The target is the small subunit of a phage terminase from Campylobacter, possibly just one domain of the protein. Its site is a long, mostly helical surface where nonpolar patches lie among charged and polar side chains.

Target sequence: MKQMNETQQKAFEIYLESATFESDYKPISEEQLASKLEALGLKGSSSSINRWKKDFNWAQALQNKVTLAMSEDKQTRNLLQRSSLQMVVKNTKVDIERNNVLLAASYEIMESEAKRIVARQRETGTLSAEDFERAKFISTLSAGRSEKMLDRLAIMPPEAVSAEQLLSRLNGVKVEFEDDVIDAEVQDEKASS

The starting design was a 63-residue minibinder with two helices joined by a loop: MPDSADELEAIFDEMLELLRDSSELAKRFVSDEISPVEFREKLLGFVDPFDDVIERFDPFAAR

The predicted pose of the binder on its target:
């Protein structure tokens, strides 16, 4: 049965601690580890460290640590992503509610202006440059509402529907997304391409 | 010409219908009648029709 001594144990701890998110979970080299041991007054060459890595299976211990750390990091990203999506949804609803009053007034103005443009074209037989620009402006403004909402929703990943399903099951709230979730993910891939 | 005015009126009628329909979709989203993903999908369906309406005005610039 192989057991590490105090120096080997310290080297092992430094080796594992060096594999962080910032280092892309890659540990320091044997040479760098040897330098750190020397700074601590401990003995260990890079060739000795390479032997210890094999004798005590440091690669397996590192893999176990990294696997756990990546799993925890993924869970954190998923929680942050859901919070960001909930904020986008809330802000989009607030904007829609604010604009509903303005929309009603804007719709009446656009309808009235469209009727005047058509009436002038009917009487003169031509569409003036001014009325052409008015027509294009009204249509562009009408389309722009949908584009703004799509821009705000563009960060919504396909997984957001799956997350809503999971939250519904955990909280006992039933969400009717099963068929739409699958179709939405497929449609999002096709629409994005 | 009557058919030119009729065409122009039809373009505006489609624009206003798209605006009304997209606004009704947004109301359903605010009321939680549809999911955020369903809202996004259906809202994407308005992009091409709005673009088509805008482009249908282009022949009138030469007249």
């Amino acid at each position: 049965m192989k057991q590490m001594n105090e120096t080997q144990q310290k080297a092992f701890e430094i080796y594992l601690e060096s594999a962080t998110f910032e280092s892309d979970y890659k540990p320091i080299s044997e040479e760098q580890l040897a330098s750190k041991l020397e700074a601590l007054g401990l003995k260990g060459s890079s060739s000795s460290i390479n032997r210890w890595k094999k004798d005590f299976n440091w690669a397996q211990a590192l893999q176990n640590k990294v696997t756990l750390a990546m799993s925890e990091d993924k869970q954190t990203r998923n929680l942050l992503q859901r919070s960001s999506l909930q904020m986008v949804v809330k802000n989009t609803k607030v904007d829609i509610e604010r604009n509903n009053v303005l929309l009603a007034a804007s719709y009446e103005i656009m309808e009235s202006e469209a009727k005047r443009i058509v009436a002038r074209q009917r009487e003169t037989g031509t569409l003036s440059a001014e009325d052409f620009e008015r027509a294009k402006f009204i249509s562009t403004l009408s389309a722009g509402r949908s584009e703004k909402m799509l821009d705000r929703l563009a960060i919504m990943p396909p997984e957001a529907v799956s997350a809503e399903q999971l939250l519904s099951r955990l909280n006992g709230v039933k969400v009717e997304f099963e068929d739409d979730v699958i179709d939405a993910e497929v449609q999002d891939e096709k629409a994005s391409s | 010409m009557p058919d030119s005015a009729d065409e122009l009126e039809a373009i505006f009628d489609e624009m206003l219908e798209l605006l009304r329909d997209s606004s009704e979709l947004a109301k359903r989203f605010v009321s939680d009648e549809i999911s955020p993903v369903e809202f996004r999908e259906k809202l994407l369906g308005f992009v091409d029709p709005f673009d088509d309406v805008i482009e249908r005005f282009d022949p009138f610039a030469a007249r």

Below, positions up to 63 belong to the binder and higher ones to the target. All structures and binding effects were computed, and experiments would be needed to confirm them.

The first mutant combined L16F and R20E in helix 1, where L16 had rested against Y107 and E111, and R20 had hydrogen-bonded to Y107. The pair was predicted to be beneficial and entered the parent sequence. F16 additionally reached M110 and A114, while E20 kept the hydrogen bond and lay against Y107. The larger ring probably filled this patch better, though neither mutation was tested alone.

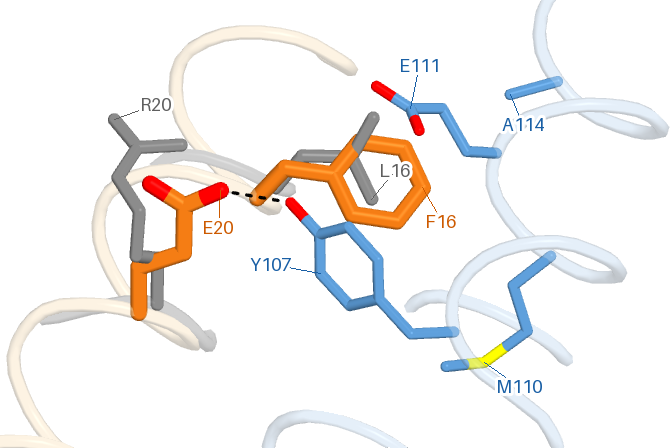
L16F and R20E beside target Y107, M110, E111 and A114, with old side chains gray, new ones orange and target residues blue. Dashes in these pictures mark polar contacts in a single prediction; only those that persist from model to model count as bonds in the text.

L8Y, F12L and S35D came next. L8 had touched V118 and Q121, F12 had sat among A114, I117, V118 and A135, and loop residue S35 had no lasting contact. The mutant underperformed badly in silico and could not be placed reliably on the target. Shrinking F12 may have left a nonpolar pocket underfilled.

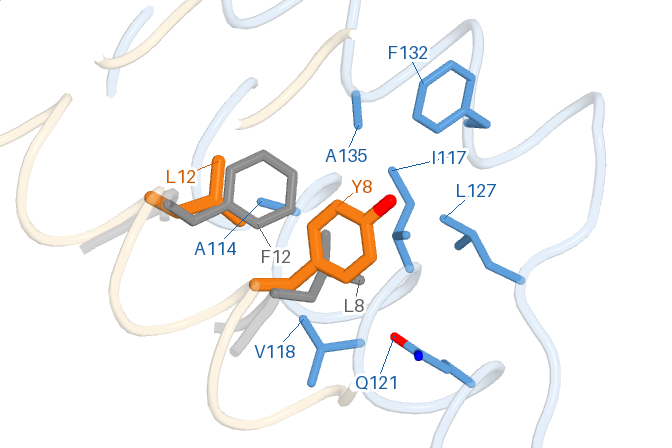
F12L and L8Y near target A114, I117, V118, Q121 and A135.

In helix 2, R40Y, D51S and D58P replaced an arginine bonded to the backbone of L153 and M156, an aspartate near the like-charged E147, and the salt-bridge partner of K136. These mutations were expected to hurt greatly. Y40 spread over L150, L153, M156 and V161, S51 made no stable contact, and P58 met F132. Lost polar bonds and a proline within the helix plausibly outweighed the added packing.

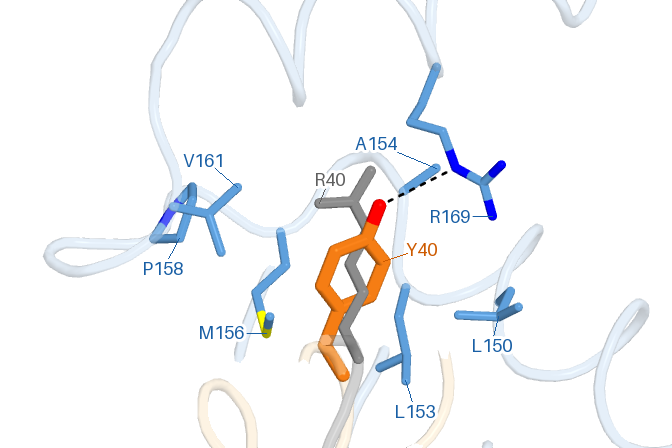
R40Y with target L150, L153, M156 and V161.

A5S, S22R and F29W all fell in helix 1. A5 had contacted Q121 and R122, S22 had grazed R145 and S146, and F29 had covered V89, T92, K93 and I96. The prediction was deleterious. S5 added a hydrogen bond to Q121, R22 bonded to S142 and S146, and W29 traded V89 for L153 and M156. These contacts did not explain the decline.

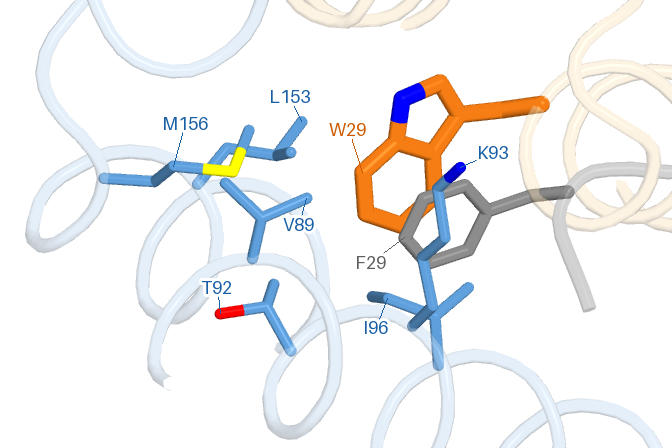
F29W among target V89, T92, K93, I96, L153 and M156.

Another mutant carried A26P, F39W and L43I. A26 had touched I96, F39 had met I96, M149 and L153, and L43 had lain along S146, M149 and L150. It underperformed the parent sequence in silico. P26 and I43 kept their partners, but W39 lost I96, and E20 parted from Y107. Proline and β-branched isoleucine may have strained the helices.

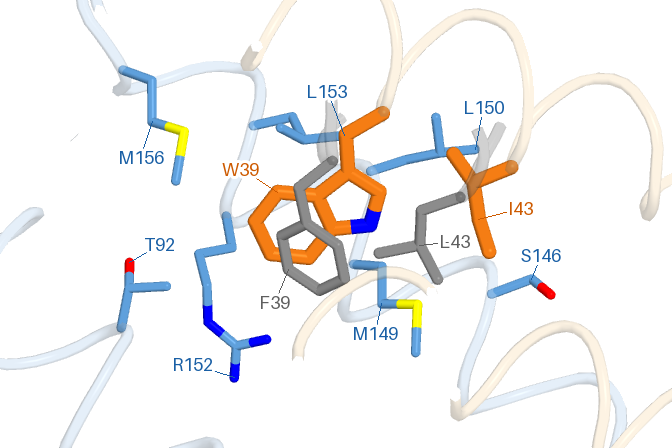
L43I and F39W beside target S146, M149, L150 and L153.

F12L was then paired with F57Y, altering the ring beside A114, I117, V118 and A135 and the ring against A135 and K136. A strongly deleterious effect was predicted, with no dependable binding arrangement. Both F12L mutants had now behaved this way, suggesting that the pocket needed phenylalanine's bulk, although the mutation was never isolated.

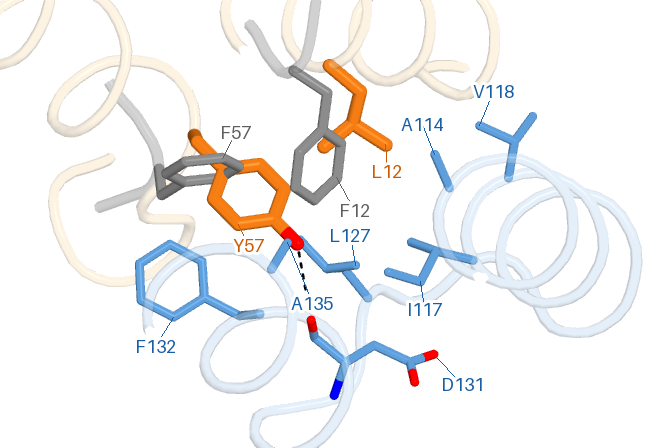
F57Y and F12L near target A114, I117, V118, F132 and A135.

D6W and E9I changed two helix 1 carboxylates that had formed salt bridges with R122, with E9 also touching V118. This was expected to hurt severely, and the binder's position became uncertain. Nonpolar side chains could not offset the arginine's charge, which likely removed an anchor.

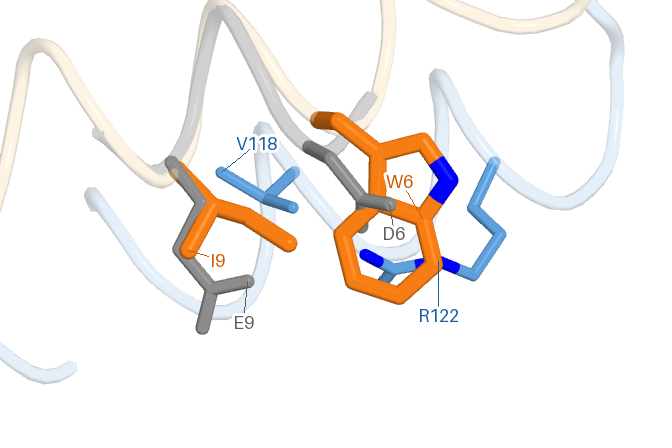
E9I and D6W, overlaid on the parent sequence's pose, with target V118 and R122.

F16Q, F57L and R63Q involved the ring spanning Y107, M110, E111 and A114, the ring against A135 and K136, and a terminal arginine without a regular partner. In silico, the mutant underperformed by a wide margin. Q16 only brushed E111, whereas L57 retained its neighbours and Q63 reached T126 and L127. Vacating the patch under F16 seemed the likeliest cause.

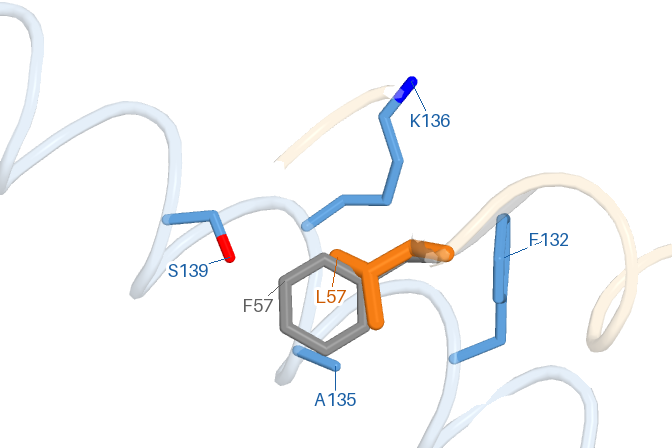
F57L with target F132, A135, K136 and S139.

Around the loop came D32G, S35P and V37D. D32 had bridged to K93 but sat near the like-charged E178, S35 had been free of lasting contacts, and V37 had touched M156 and V161. The set was expected to help and was carried forward. G32 made a backbone hydrogen bond with S168, P35 nestled against Q165 and S168, and D37 made a backbone hydrogen bond with Q165. Glycine and proline may have shaped the turn to fit this target helix, and removing D32 perhaps eased repulsion.

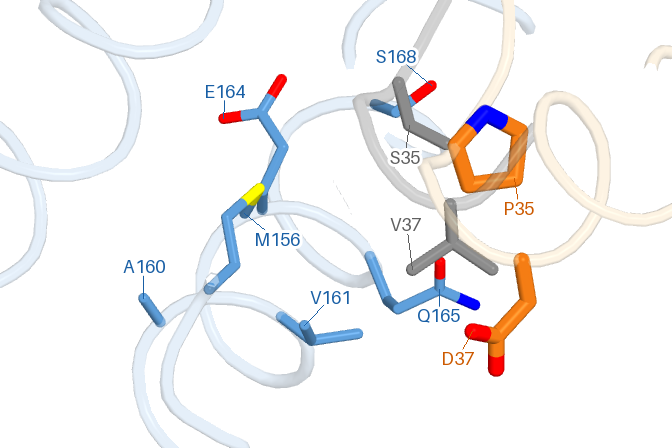
V37D and S35P near target V161, E164, Q165 and S168.

S4Q, L44Q and I54D followed. S4 had skimmed Q121, L44 had leaned on L150, and I54 had lain against K136 and S139, with a backbone hydrogen bond to K136. This mutant outperformed the parent sequence in silico and replaced it. Q4 hydrogen-bonded to Q121, and D54 added a salt bridge to K136 and a hydrogen bond to S139, while Q44 largely withdrew from L150. Matching polar partners with polar side chains probably accounted for the gain.

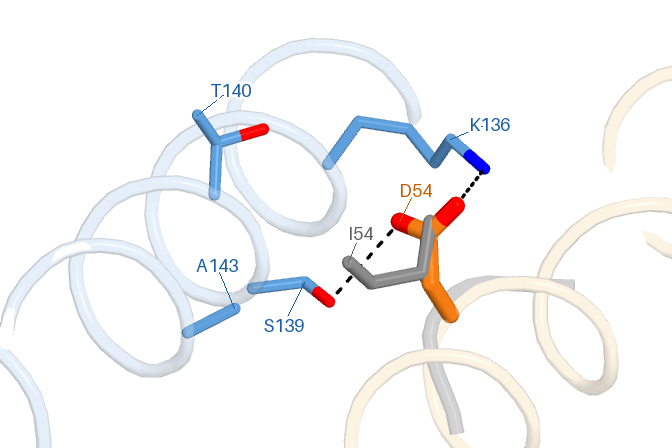
I54D beside target K136 and S139.

P2D, S22Q and F39L altered a proline with no settled contact, a serine just reaching S146, and the ring against L153. Together they were predicted to be highly deleterious. D2 only grazed R122, Q22 hydrogen-bonded to S142, R145 and S146, and L39 still met L153. M15 lost I138 and S142, hinting at a shift in packing, but the cause was unclear.

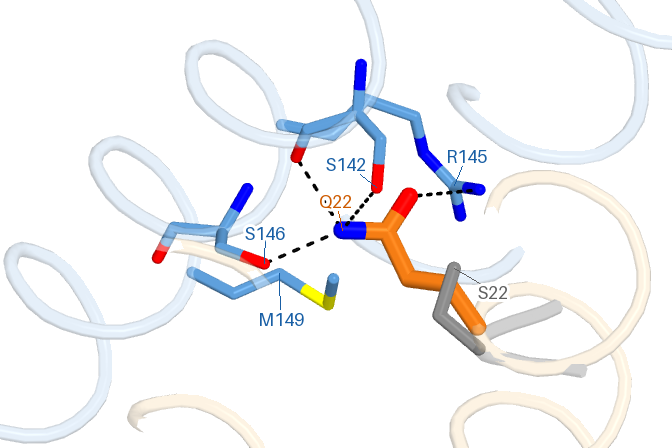
S22Q with target S142, R145, S146 and M149.

F39L reappeared alongside F60H, at rings that had touched L153 and L127, respectively. The combination was expected to hurt substantially. L39 again kept L153, but the more polar H60 let go of L127. That loss may have mattered, and the recurrence of F39L suggested that the smaller side chain supported the fold or interface less well.

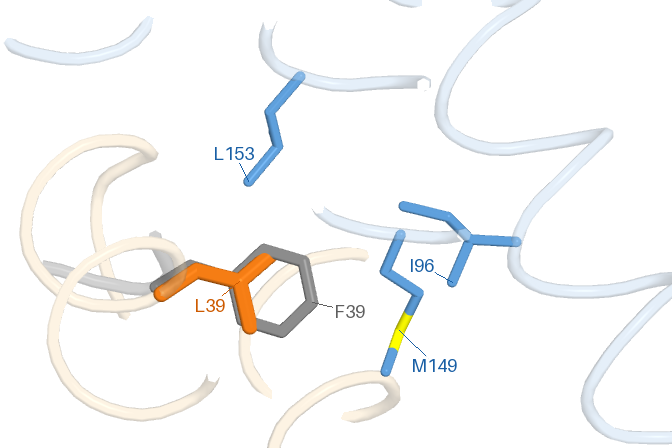
F39L near target I96, M149 and L153.

Next were M15L, V47L and D52S. M15 had contacted I138, S139 and S142, V47 had scarcely reached L150, and D52 had no persistent partner. The predicted effect was neutral, so the parent sequence stayed. L15 preserved methionine's contacts, as suits a similarly sized nonpolar residue. L47 settled against L150 without evident benefit, and S52 remained unengaged.

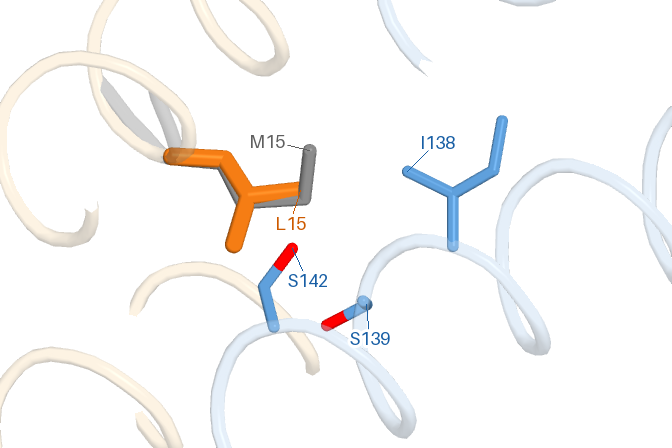
M15L beside target I138, S139 and S142.

E20Y, S22D and F50L changed the glutamate bonded to Y107, the serine near S146, and the ring over S142 and A143. The mutant heavily underperformed in silico. Y20 stayed against Y107 but hydrogen-bonded to E111 instead, D22 paired with R145 and S146, and L50 merely brushed S139. F16 also lost Y107. Weakened aromatic packing probably cost more than the new polar bonds returned.

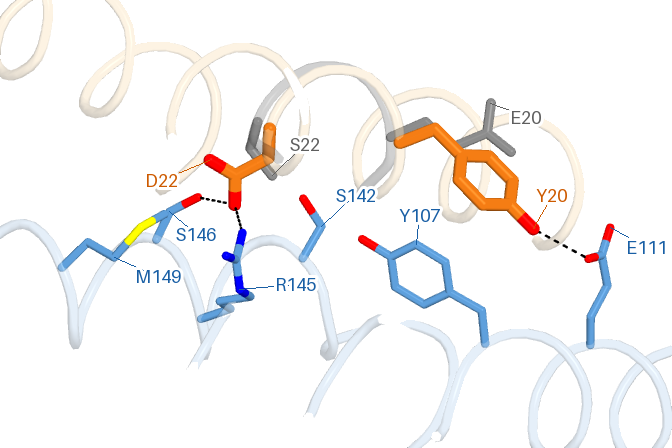
S22D and E20Y with target Y107, E111, R145 and S146.

M15L and S22Q were also combined, at the methionine against I138, S139 and S142 and the serine bordering S146. They were predicted to be neutral and were not kept. L15 held the same contacts, while Q22 bonded to R145 and S146 and touched M149. S22Q therefore appeared tolerable, pointing to F39L or P2D as the source of its earlier mutant's decline.

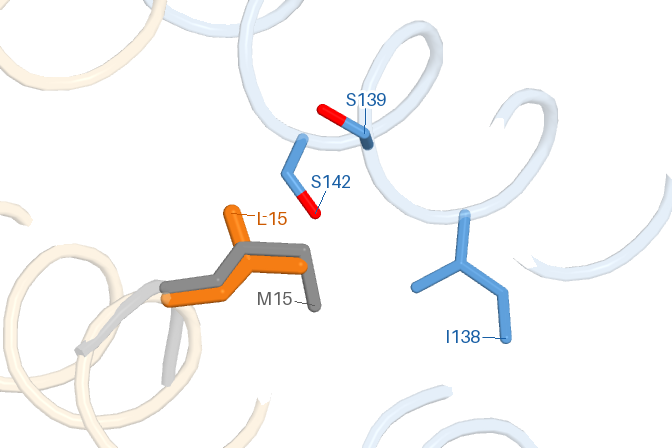
M15L with target I138, S139 and S142.

The best design carried S4Q, L16F, R20E, D32G, S35P, V37D, L44Q and I54D, and it far outperformed the start in silico, with a confidently modelled interface: MPDQADELEAIFDEMFELLEDSSELAKRFVSGEIPPDEFREKLQGFVDPFDDVDERFDPFAAR

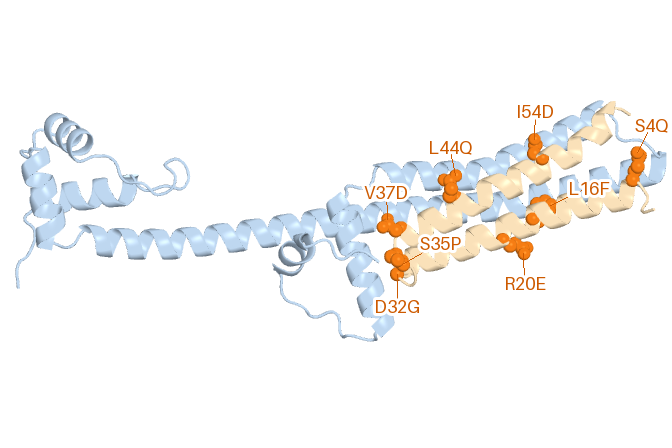
The final complex, with the target pale blue, the binder pale orange and side chains that differ from the start as orange spheres.

The predictions favor a binder with phenylalanines at 12 and 16, covering the target surface from Y107 to V118, and with F29, F39, F50, F57 and F60 retained along the rest of the site. They favor acidic residues at 6 and 9 facing R122 and at 54 and 58 facing K136, hydrogen-bonding side chains at 4 and 20 for Q121 and Y107, and a G32, P35 and D37 turn against Q165 and S168. Position 15 accepted methionine or leucine, while extra hydrogen bonds from position 22 never accompanied a gain. Because mutations came in groups, individual roles remain inferences, but the predictions argue against shrinking the aromatic anchors, stripping the acidic partners from R122 or K136, and putting proline inside either helix.